Researcher: The target is the APSES-type helix-turn-helix domain of the cell pattern formation-associated protein STUA from Colletotrichum gloeosporioides.

Target sequence: RVTATLWEDEGSLCFQVEARGICVARREDNHMINGTKLLNVAGMTRGRRDGILKSEKVRHVVKIGPMHLKGVWIPFERALDFANKEKITELLYPLFVHNIGALLYHP

Starting minibinder: SLPGEFRRKKARTLEILRRYLARLREGGYLSEEDFRAFVARAARLLAAIPTNISRREFTRQLEEMLARFAAAVLEFVRRKEAERARQ

Predicted starting complex, target first:
């Protein structure tokens, strides 16, 4: 149930998974994941989600573009940690499959 | 014009896919021959999408091509991992 799309503005291929009616994307080039959409899958209120993401040291805010690409993007490891803690990792599998990413290189 | 726009989008798409495939090659999942074959396949698939069609239909065909291409590449990589595990 993985789909692929292009993020022309960022020059990246994205892989994305839909869970609970929410599309969550991972960009292929640096493996960041849309944390806003991730936490929405977890059912967090806007206030709690925004507070959590505001405290992230490494983040990239996207304000313009397709709806599922807007939000606060966070590193793969942080996204996986959140997914594990919120018990939604299986819902978003294969977004976290390292072997898609056995294609992944060190930055 | 729409056909011109679509041709530029195809070129941009191929650029992005080439970089993706290059990362796979650098990671040891594609030989130089595999890399060239996937790049050529991407180019052929993009060329097969008509440019003298509506934006909706072009978008639909491009999205389908990307899904099928990504699936083929991922399947190839999965087979390579399985082969390495047996060695």
């Amino acid at each position: 149930r993985v789909t692929a799309t292009l993020w022309e503005d960022e020059g990246s291929l994205c892989f994305q998974v839909e869970a609970r009616g929410i599309c969550v994307a991972r960009r292929e080039d640096n493996h960041m994941i849309n944390g806003t959409k991730l936490l929405n899958v977890a059912g967090m209120t806007r206030g709690r989600r925004d507070g959590i993401l505001k405290s992230e040291k490494v983040r990239h805010v996207v304000k313009i573009g397709p709806m599922h690409l807007k939000g606060v993007w966070i590193p793969f490891e942080r996204a996986l940690d959140f997914a594990n803690k919120e018990k939604i990792t299986e819902l978003l599998y294969p977004l976290f499959v390292h072997n898609i990413g056995a294609l992944l290189y060190h930055p | 014009s729409l056909p011109g726009e679509f041709r530029r989008k195809k070129a941009r798409t191929l650029e992005i896919l080439r970089r993706y495939l290059a990362r796979l090659r650098e990671g040891g999942y594609l030989s130089e021959e595999d890399f060239r074959a996937f790049v050529a396949r991407a180019a052929r698939l993009l060329a097969a999408i008509p440019t003298n069609i509506s934006r909706r239909e072009f978008t639909r065909q491009l999205e389908e091509m990307l899904a099928r291409f990504a699936a083929a590449v991922l399947e190839f990589v999965r087979r390579k991992e399985a082969e390495r595990a047996r060695q």

Modeller: Every structure and outcome here comes from a computed prediction, not a measurement.

Researcher: In the binder's first helix, Arg12 grazes target Glu8 and Gly11, and Leu24 rests against target Leu103. Do Arg12Lys and Leu24Ile make it bind better?

Modeller: No, it is predicted to bind worse. The variant has no reliable placement on the target, so contacts cannot explain why this conservative pair hurts.

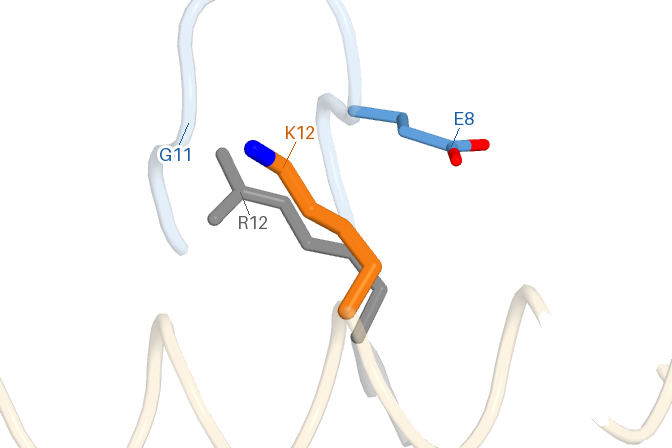
Arg12Lys, with the old side chain in gray, the new one in orange and target Glu8 and Gly11 in blue. In every panel, a dashed line is a polar contact in that particular model; some don't hold up in repeat predictions, and the text doesn't count them.

Researcher: Binder Arg23, in the first helix, forms a salt bridge with target Glu28 and lies against target Asp29. Binder Tyr29, in a loop, touches target Leu103. After Arg23Phe and Tyr29Phe, does binding go down?

Modeller: Yes, predicted binding goes down sharply, and no dependable pose emerges. Losing the charge pair is a likely cause, though the mutations are not separated here.

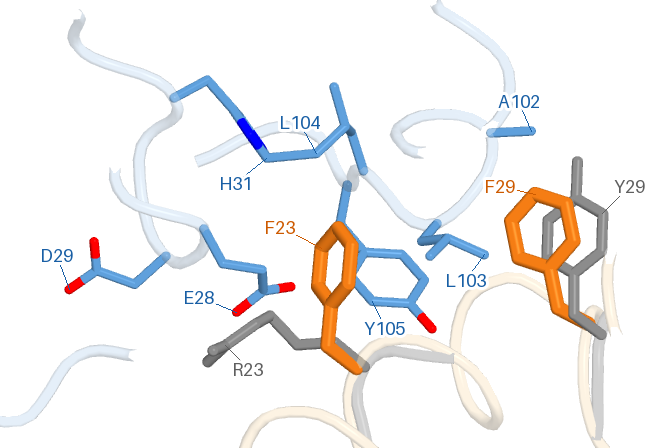
Arg23Phe and Tyr29Phe laid onto the parent's pose, near target Glu28, Asp29 and Leu103.

Researcher: On the binder's first helix, Lys9 makes a salt bridge with target Glu8, and Arg19 hydrogen-bonds to the backbone of target Gly11. Judge Lys9Tyr with Arg19Gln: does binding drop?

Modeller: Yes, modelled binding drops. The binder shifts, its Tyr9 lying against target Leu6 and Glu8 and its Gln19 only brushing target Gly11. The new packing probably cannot replace the lost polar interactions.

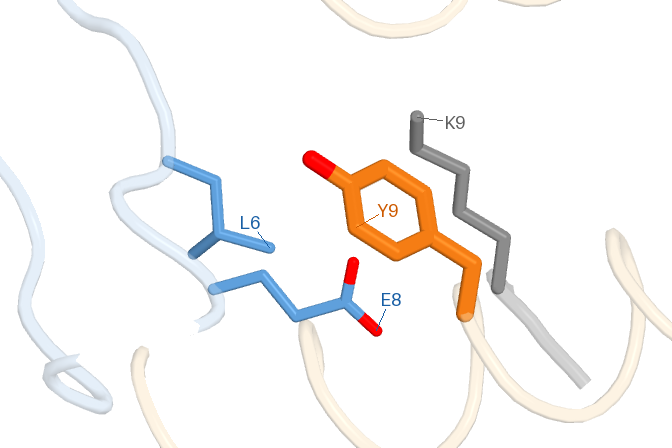
Lys9Tyr beside target Leu6 and Glu8.

Researcher: Binder Lys9 pairs with target Glu8, and binder Tyr29 meets target Leu103. Compared with the parent, does Lys9Arg with Tyr29Glu improve binding?

Modeller: No, predicted binding is on a par. In a shifted pose, binder Arg9 keeps the salt bridge, Glu29 finds no lasting partner, and Tyr20 leaves target Phe15. The mutations could be neutral or could offset each other.

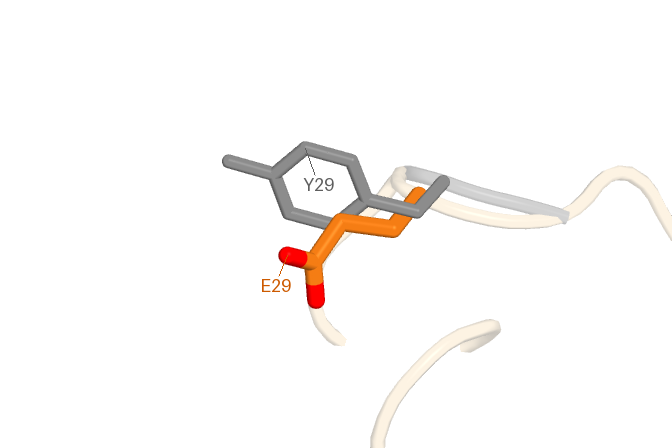
Tyr29Glu, with the parent laid onto the variant's pose.

Researcher: In the binder's first helix, Leu24 touches target Leu103, while Glu26 has no stable target contact. Say whether Leu24His with Glu26Leu raises binding.

Modeller: It doesn't; computed binding is flat. Neither new residue holds onto the target. The binder moves, its Tyr20 losing target Phe15 while its Glu63 and Leu66 gain target Thr5, which may balance the losses.

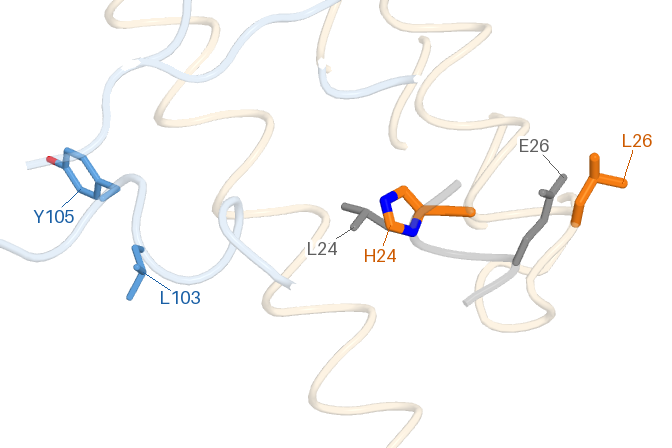
Leu24His and Glu26Leu, with target Leu103 and Tyr105.

Researcher: Binder Arg23 engages target Glu28 and Asp29, whereas binder Glu26 is free. If Arg23Met and Glu26Phe were made, would binding suffer?

Modeller: Yes, binding would be expected to suffer badly. No convincing complex forms. Methionine is long and flexible like arginine but uncharged, which again suggests that the salt bridge matters.

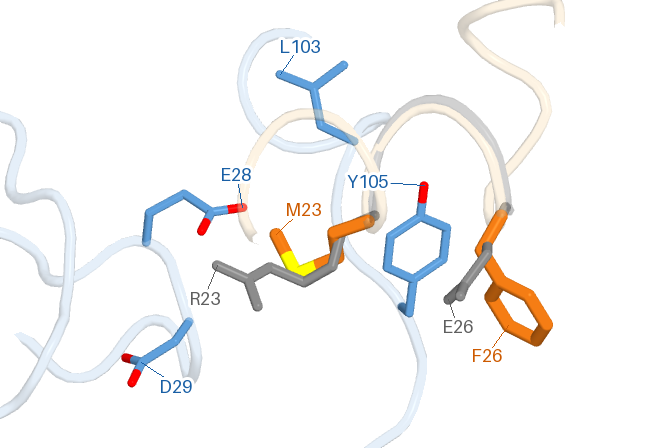
Arg23Met and Glu26Phe laid onto the parent's pose, with target Glu28, Asp29, Leu103 and Tyr105.

Researcher: Does Arg23Tyr alone, replacing that partner of target Glu28 and Asp29, make the binder bind better?

Modeller: No, it is predicted to bind far worse, with no trustworthy pose. This time the loss belongs to position 23 alone. A neutral ring presumably cannot stand in for a positive charge beside acidic residues.

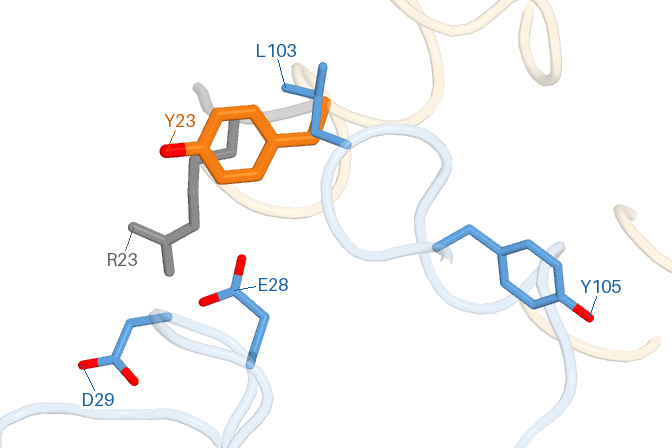
Arg23Tyr, with target Glu28, Asp29, Leu103 and Tyr105.

Researcher: Binder Tyr20, in the first helix, sits against target Leu13, Phe15 and Glu28. After Tyr20Glu, does binding go down?

Modeller: Yes, modelled binding falls steeply, and the binder's placement becomes uncertain. Glutamate probably fits poorly because it strips a ring from a hydrophobic patch and puts negative charge near target Glu28.

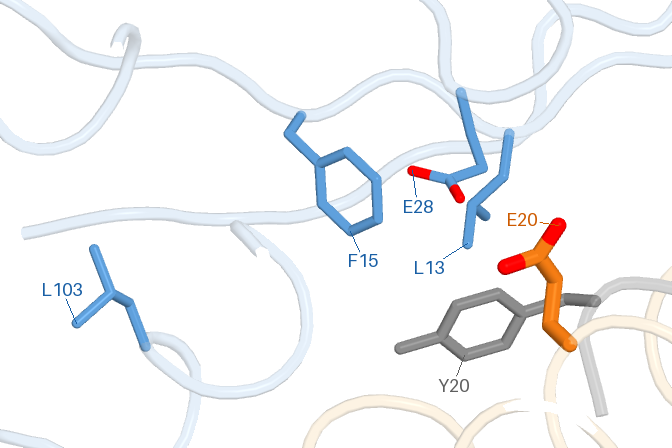
Tyr20Glu, with target Leu13, Phe15, Glu28 and Leu103.

Researcher: In the binder's third helix, Glu63 has no lasting target contact, and Glu81 hydrogen-bonds to target Asn99. Judge Glu63Gln with Glu81Gln: does binding drop?

Modeller: No, predicted binding climbs greatly, and this variant becomes the parent. Binder Gln63 just brushes target Thr5, and binder Gln81 loses the hydrogen bond. Elsewhere, binder Tyr20 gains a hydrogen bond to the backbone of target Gly101, and binder Leu24 meets target Ala102. The glutamines' own contacts do not explain the gain, though shedding negative charge may help.

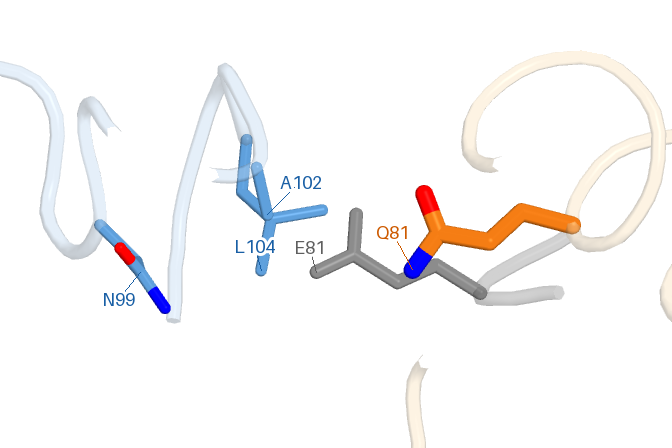
Glu81Gln, with target Asn99, Ala102 and Leu104.

Researcher: Binder Arg12 now has no stable partner, while Arg23 still engages target Glu28 and Asp29. Compared with the parent, does Arg12Lys with Arg23Lys improve binding?

Modeller: No, computed binding declines sharply. Binder Lys12 grazes target Gly11, and binder Lys23 keeps the bridge to target Glu28 but loses target Asp29. Arginine's broad, flat tip may matter beyond its charge, although Arg12Lys could share the blame.

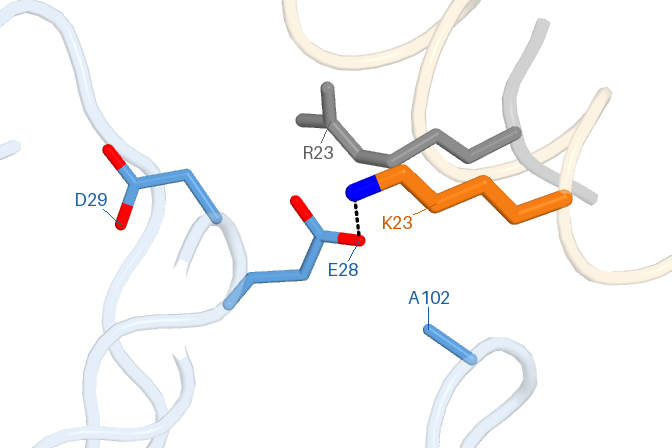
Arg23Lys, with target Glu28, Asp29 and Ala102.

Researcher: Say whether Arg23His, at that same contact with target Glu28 and Asp29, raises binding.

Modeller: It doesn't; it greatly lowers predicted binding and leaves no reliable pose. Histidine is shorter and mostly neutral, so it probably cannot sustain the salt bridge.

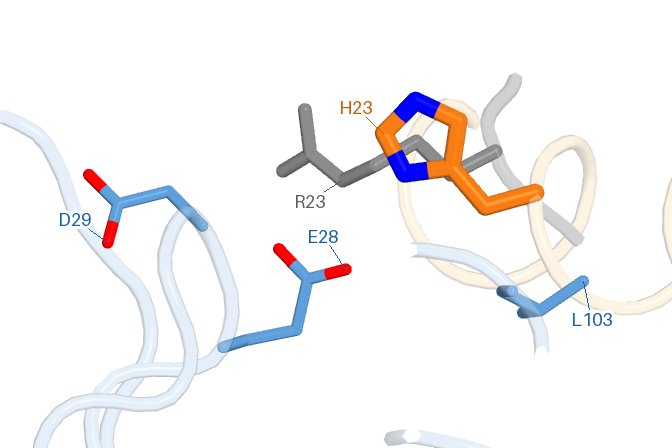
Arg23His, with target Glu28, Asp29 and Leu103.

Researcher: Binder Lys9 now touches target Glu8 without a salt bridge. Binder Tyr20 contacts target Leu13, Phe15 and Glu28 and hydrogen-bonds to target Gly101. If Lys9Arg and Tyr20Phe were made, would binding suffer?

Modeller: No, binding would be expected to improve greatly, and both mutations carry forward. Binder Arg9 forms a salt bridge with target Glu8. Binder Phe20 gives up target Gly101 but keeps the ring's other partners, and binder Tyr29 gains a hydrogen bond to target Asn99. Arginine's reach may help, as may a less polar ring on a hydrophobic patch, but neither is isolated.

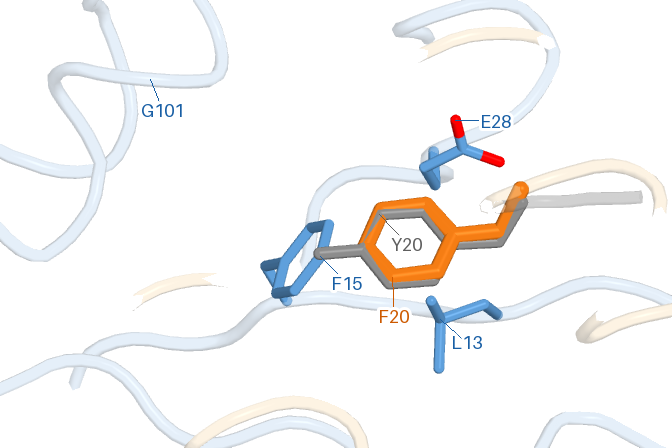
Tyr20Phe, with target Leu13, Phe15, Glu28 and Gly101.

Researcher: Binder Ala70, in the third helix, only just reaches target Ala4. Does Ala70Val make it bind better?

Modeller: No, predicted binding stays about the same, so the parent is kept. Valine nestles against Ala4, Leu13 and Phe15 on the target's strands. There seems to be room for it, but the added contact brings no clear benefit.

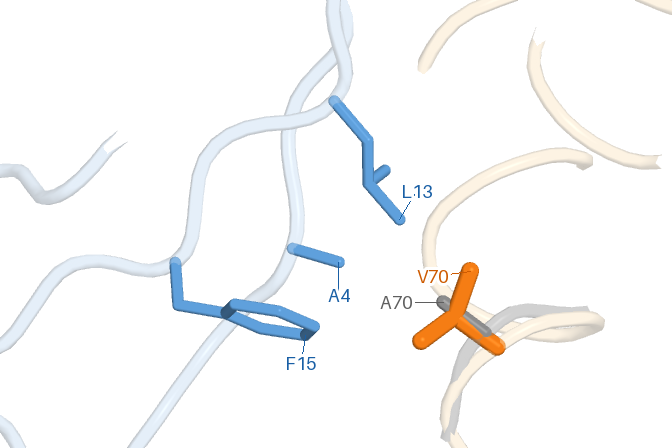
Ala70Val, with target Ala4, Leu13 and Phe15.

Researcher: Further along that helix, binder Arg78 lies against target Tyr105. After Arg78Ala, does binding go down?

Modeller: No, modelled binding goes up instead, making this the parent. Binder Ala78 touches target Leu104 and Tyr105, and binder Gln81 also reaches that tyrosine, though binder Tyr29 loses its hydrogen bond. A small nonpolar side chain probably lets this hydrophobic target loop settle against the helix.

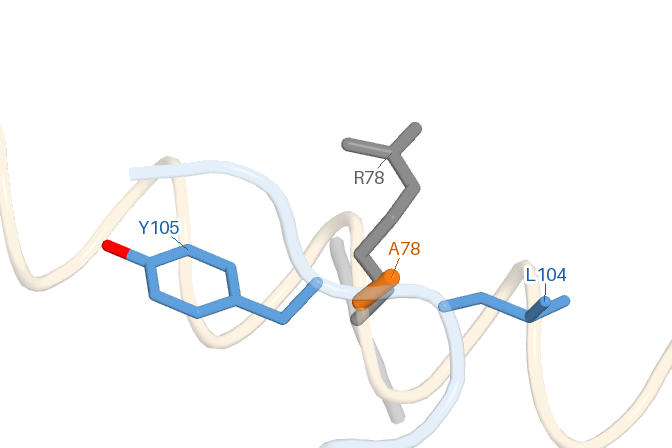
Arg78Ala, with target Leu104 and Tyr105.

Researcher: Binder Leu24 now skims target Gly101, and binder Glu75, in the third helix, skims target Leu104. Judge Leu24Tyr with Glu75Val: does binding drop?

Modeller: Yes, predicted binding drops steeply. The new tyrosine only grazes target Glu28, and the valine target Tyr105. The pose shifts, separating binder Phe20 from target Phe15 and binder Leu74 from target Ile100. Tyrosine's bulk may displace the binder, but the valine could contribute too.

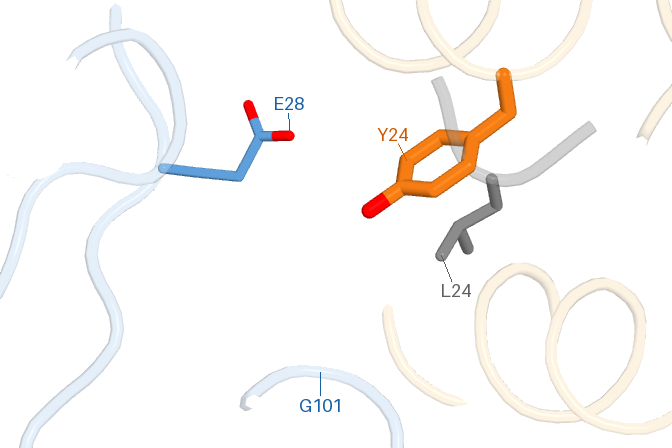
Leu24Tyr, with target Glu28 and Gly101.

Researcher: Binder Arg9 bridges to target Glu8, and binder Leu66, in the third helix, covers target Ala4, Thr5, Leu6 and Leu13. Compared with the parent, does Arg9Asn with Leu66Phe improve binding?

Modeller: No, computed binding declines greatly. Binder Asn9 loses the salt bridge, Phe66 no longer covers target Ala4, and binder Ile16 loses target Leu6. Both the missing charge and crowding by the ring are plausible causes.

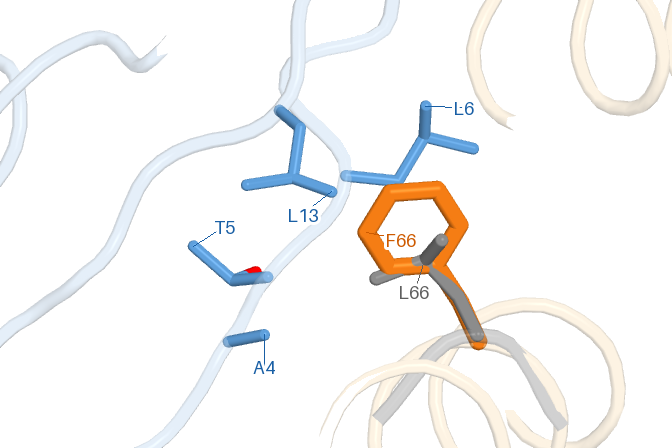
Leu66Phe, with target Ala4, Thr5, Leu6 and Leu13.

Researcher: Binder Tyr29 rests on target Asn99 and Gly101, and binder Gln81 on target Tyr105. Say whether Tyr29Glu with Gln81Ala raises binding.

Modeller: It doesn't; it lowers predicted binding. Binder Glu29 hydrogen-bonds to target Asn99 but lacks the ring's packing, while binder Ala81 still touches target Tyr105. Less coverage of this loop may be the cost. However, Tyr29Glu paired with Lys9Arg is level on the starting design, so it cannot be blamed alone.

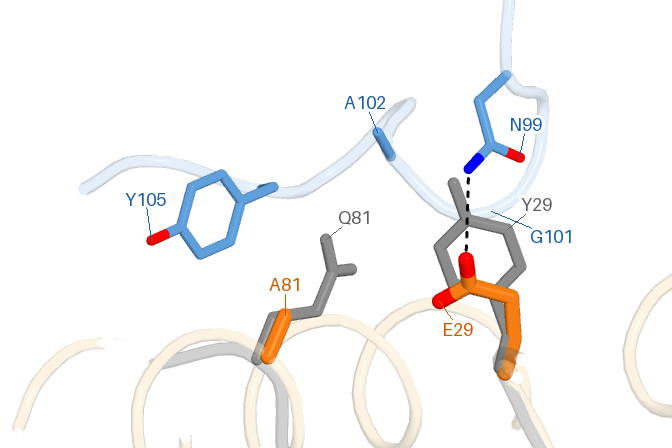
Tyr29Glu and Gln81Ala, with target Asn99, Gly101, Ala102 and Tyr105.

Researcher: Binder Leu66 covers target Ala4, Thr5, Leu6 and Leu13, and binder Ala67 brushes target Ala4. If Leu66Ile and Ala67Ile were made, would binding suffer?

Modeller: No, it would be expected to hold steady, and the parent stays. Binder Ile66 keeps only target Thr5 and Leu6, and binder Ile67 still just brushes target Ala4. A new hydrogen bond from binder Gln63 to target Thr5 may offset the lost packing.

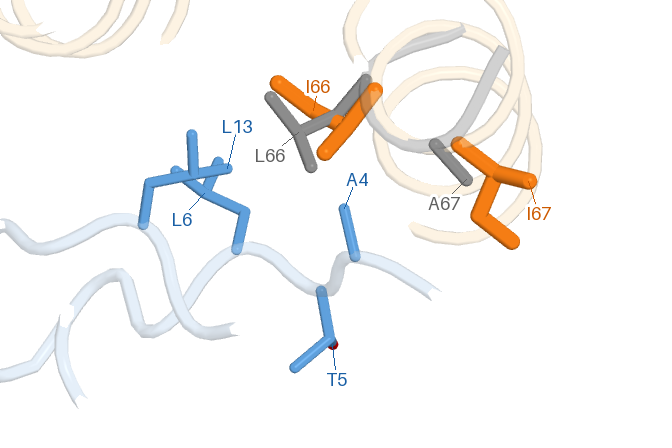
Leu66Ile and Ala67Ile, with target Ala4, Thr5, Leu6 and Leu13.

Researcher: Which design ranks best overall?

Modeller: The one carrying Lys9Arg, Tyr20Phe, Glu63Gln, Arg78Ala and Glu81Gln. It is predicted to bind far better than the start, with a confidently modelled interface.

Its sequence is: SLPGEFRRRKARTLEILRRFLARLREGGYLSEEDFRAFVARAARLLAAIPTNISRREFTRQLQEMLARFAAAVLEFVARKQAERARQ

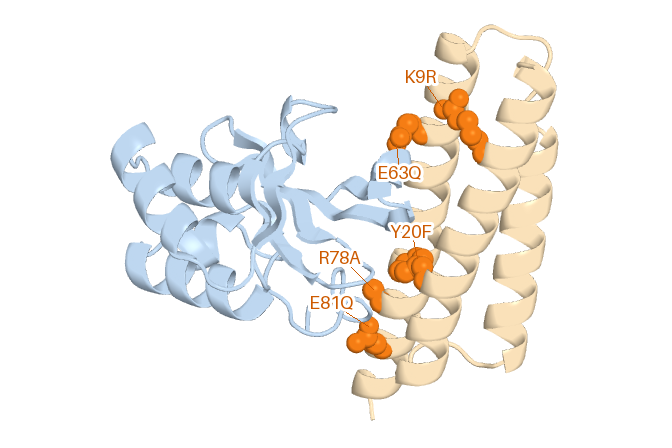
The final complex, with the target in pale blue, the binder in pale orange and side chains that differ from the start as orange spheres.

Researcher: What does this target want from a binder?

Modeller: The predictions most clearly favor arginine at binder position 23, against target Glu28 and Asp29. Every variant replacing it fares far worse, even the one with lysine. They also favor an aromatic ring at binder position 20, over target Leu13 and Phe15, best as phenylalanine together with binder Arg9 facing target Glu8.

In the best model, binder Thr13, Ile16, Leu62 and Leu66 gather around target Leu6, whose backbone hydrogen-bonds to binder Gln63. The target's loop from Asn99 to Tyr105 meets binder Tyr29, Leu74, Val77, Ala78 and Gln81. Several of these residues are never varied, so their roles rest on the structure alone. The predictions favor a small side chain at binder position 78 and, as a pair, neutral glutamines at 63 and 81.

They argue against glutamate at binder position 20 and, less certainly because the mutations come in pairs, against large rings at 24 or 66 and losing the positive charge at 9. Extra contact alone, as with binder Val70, need not improve predicted binding.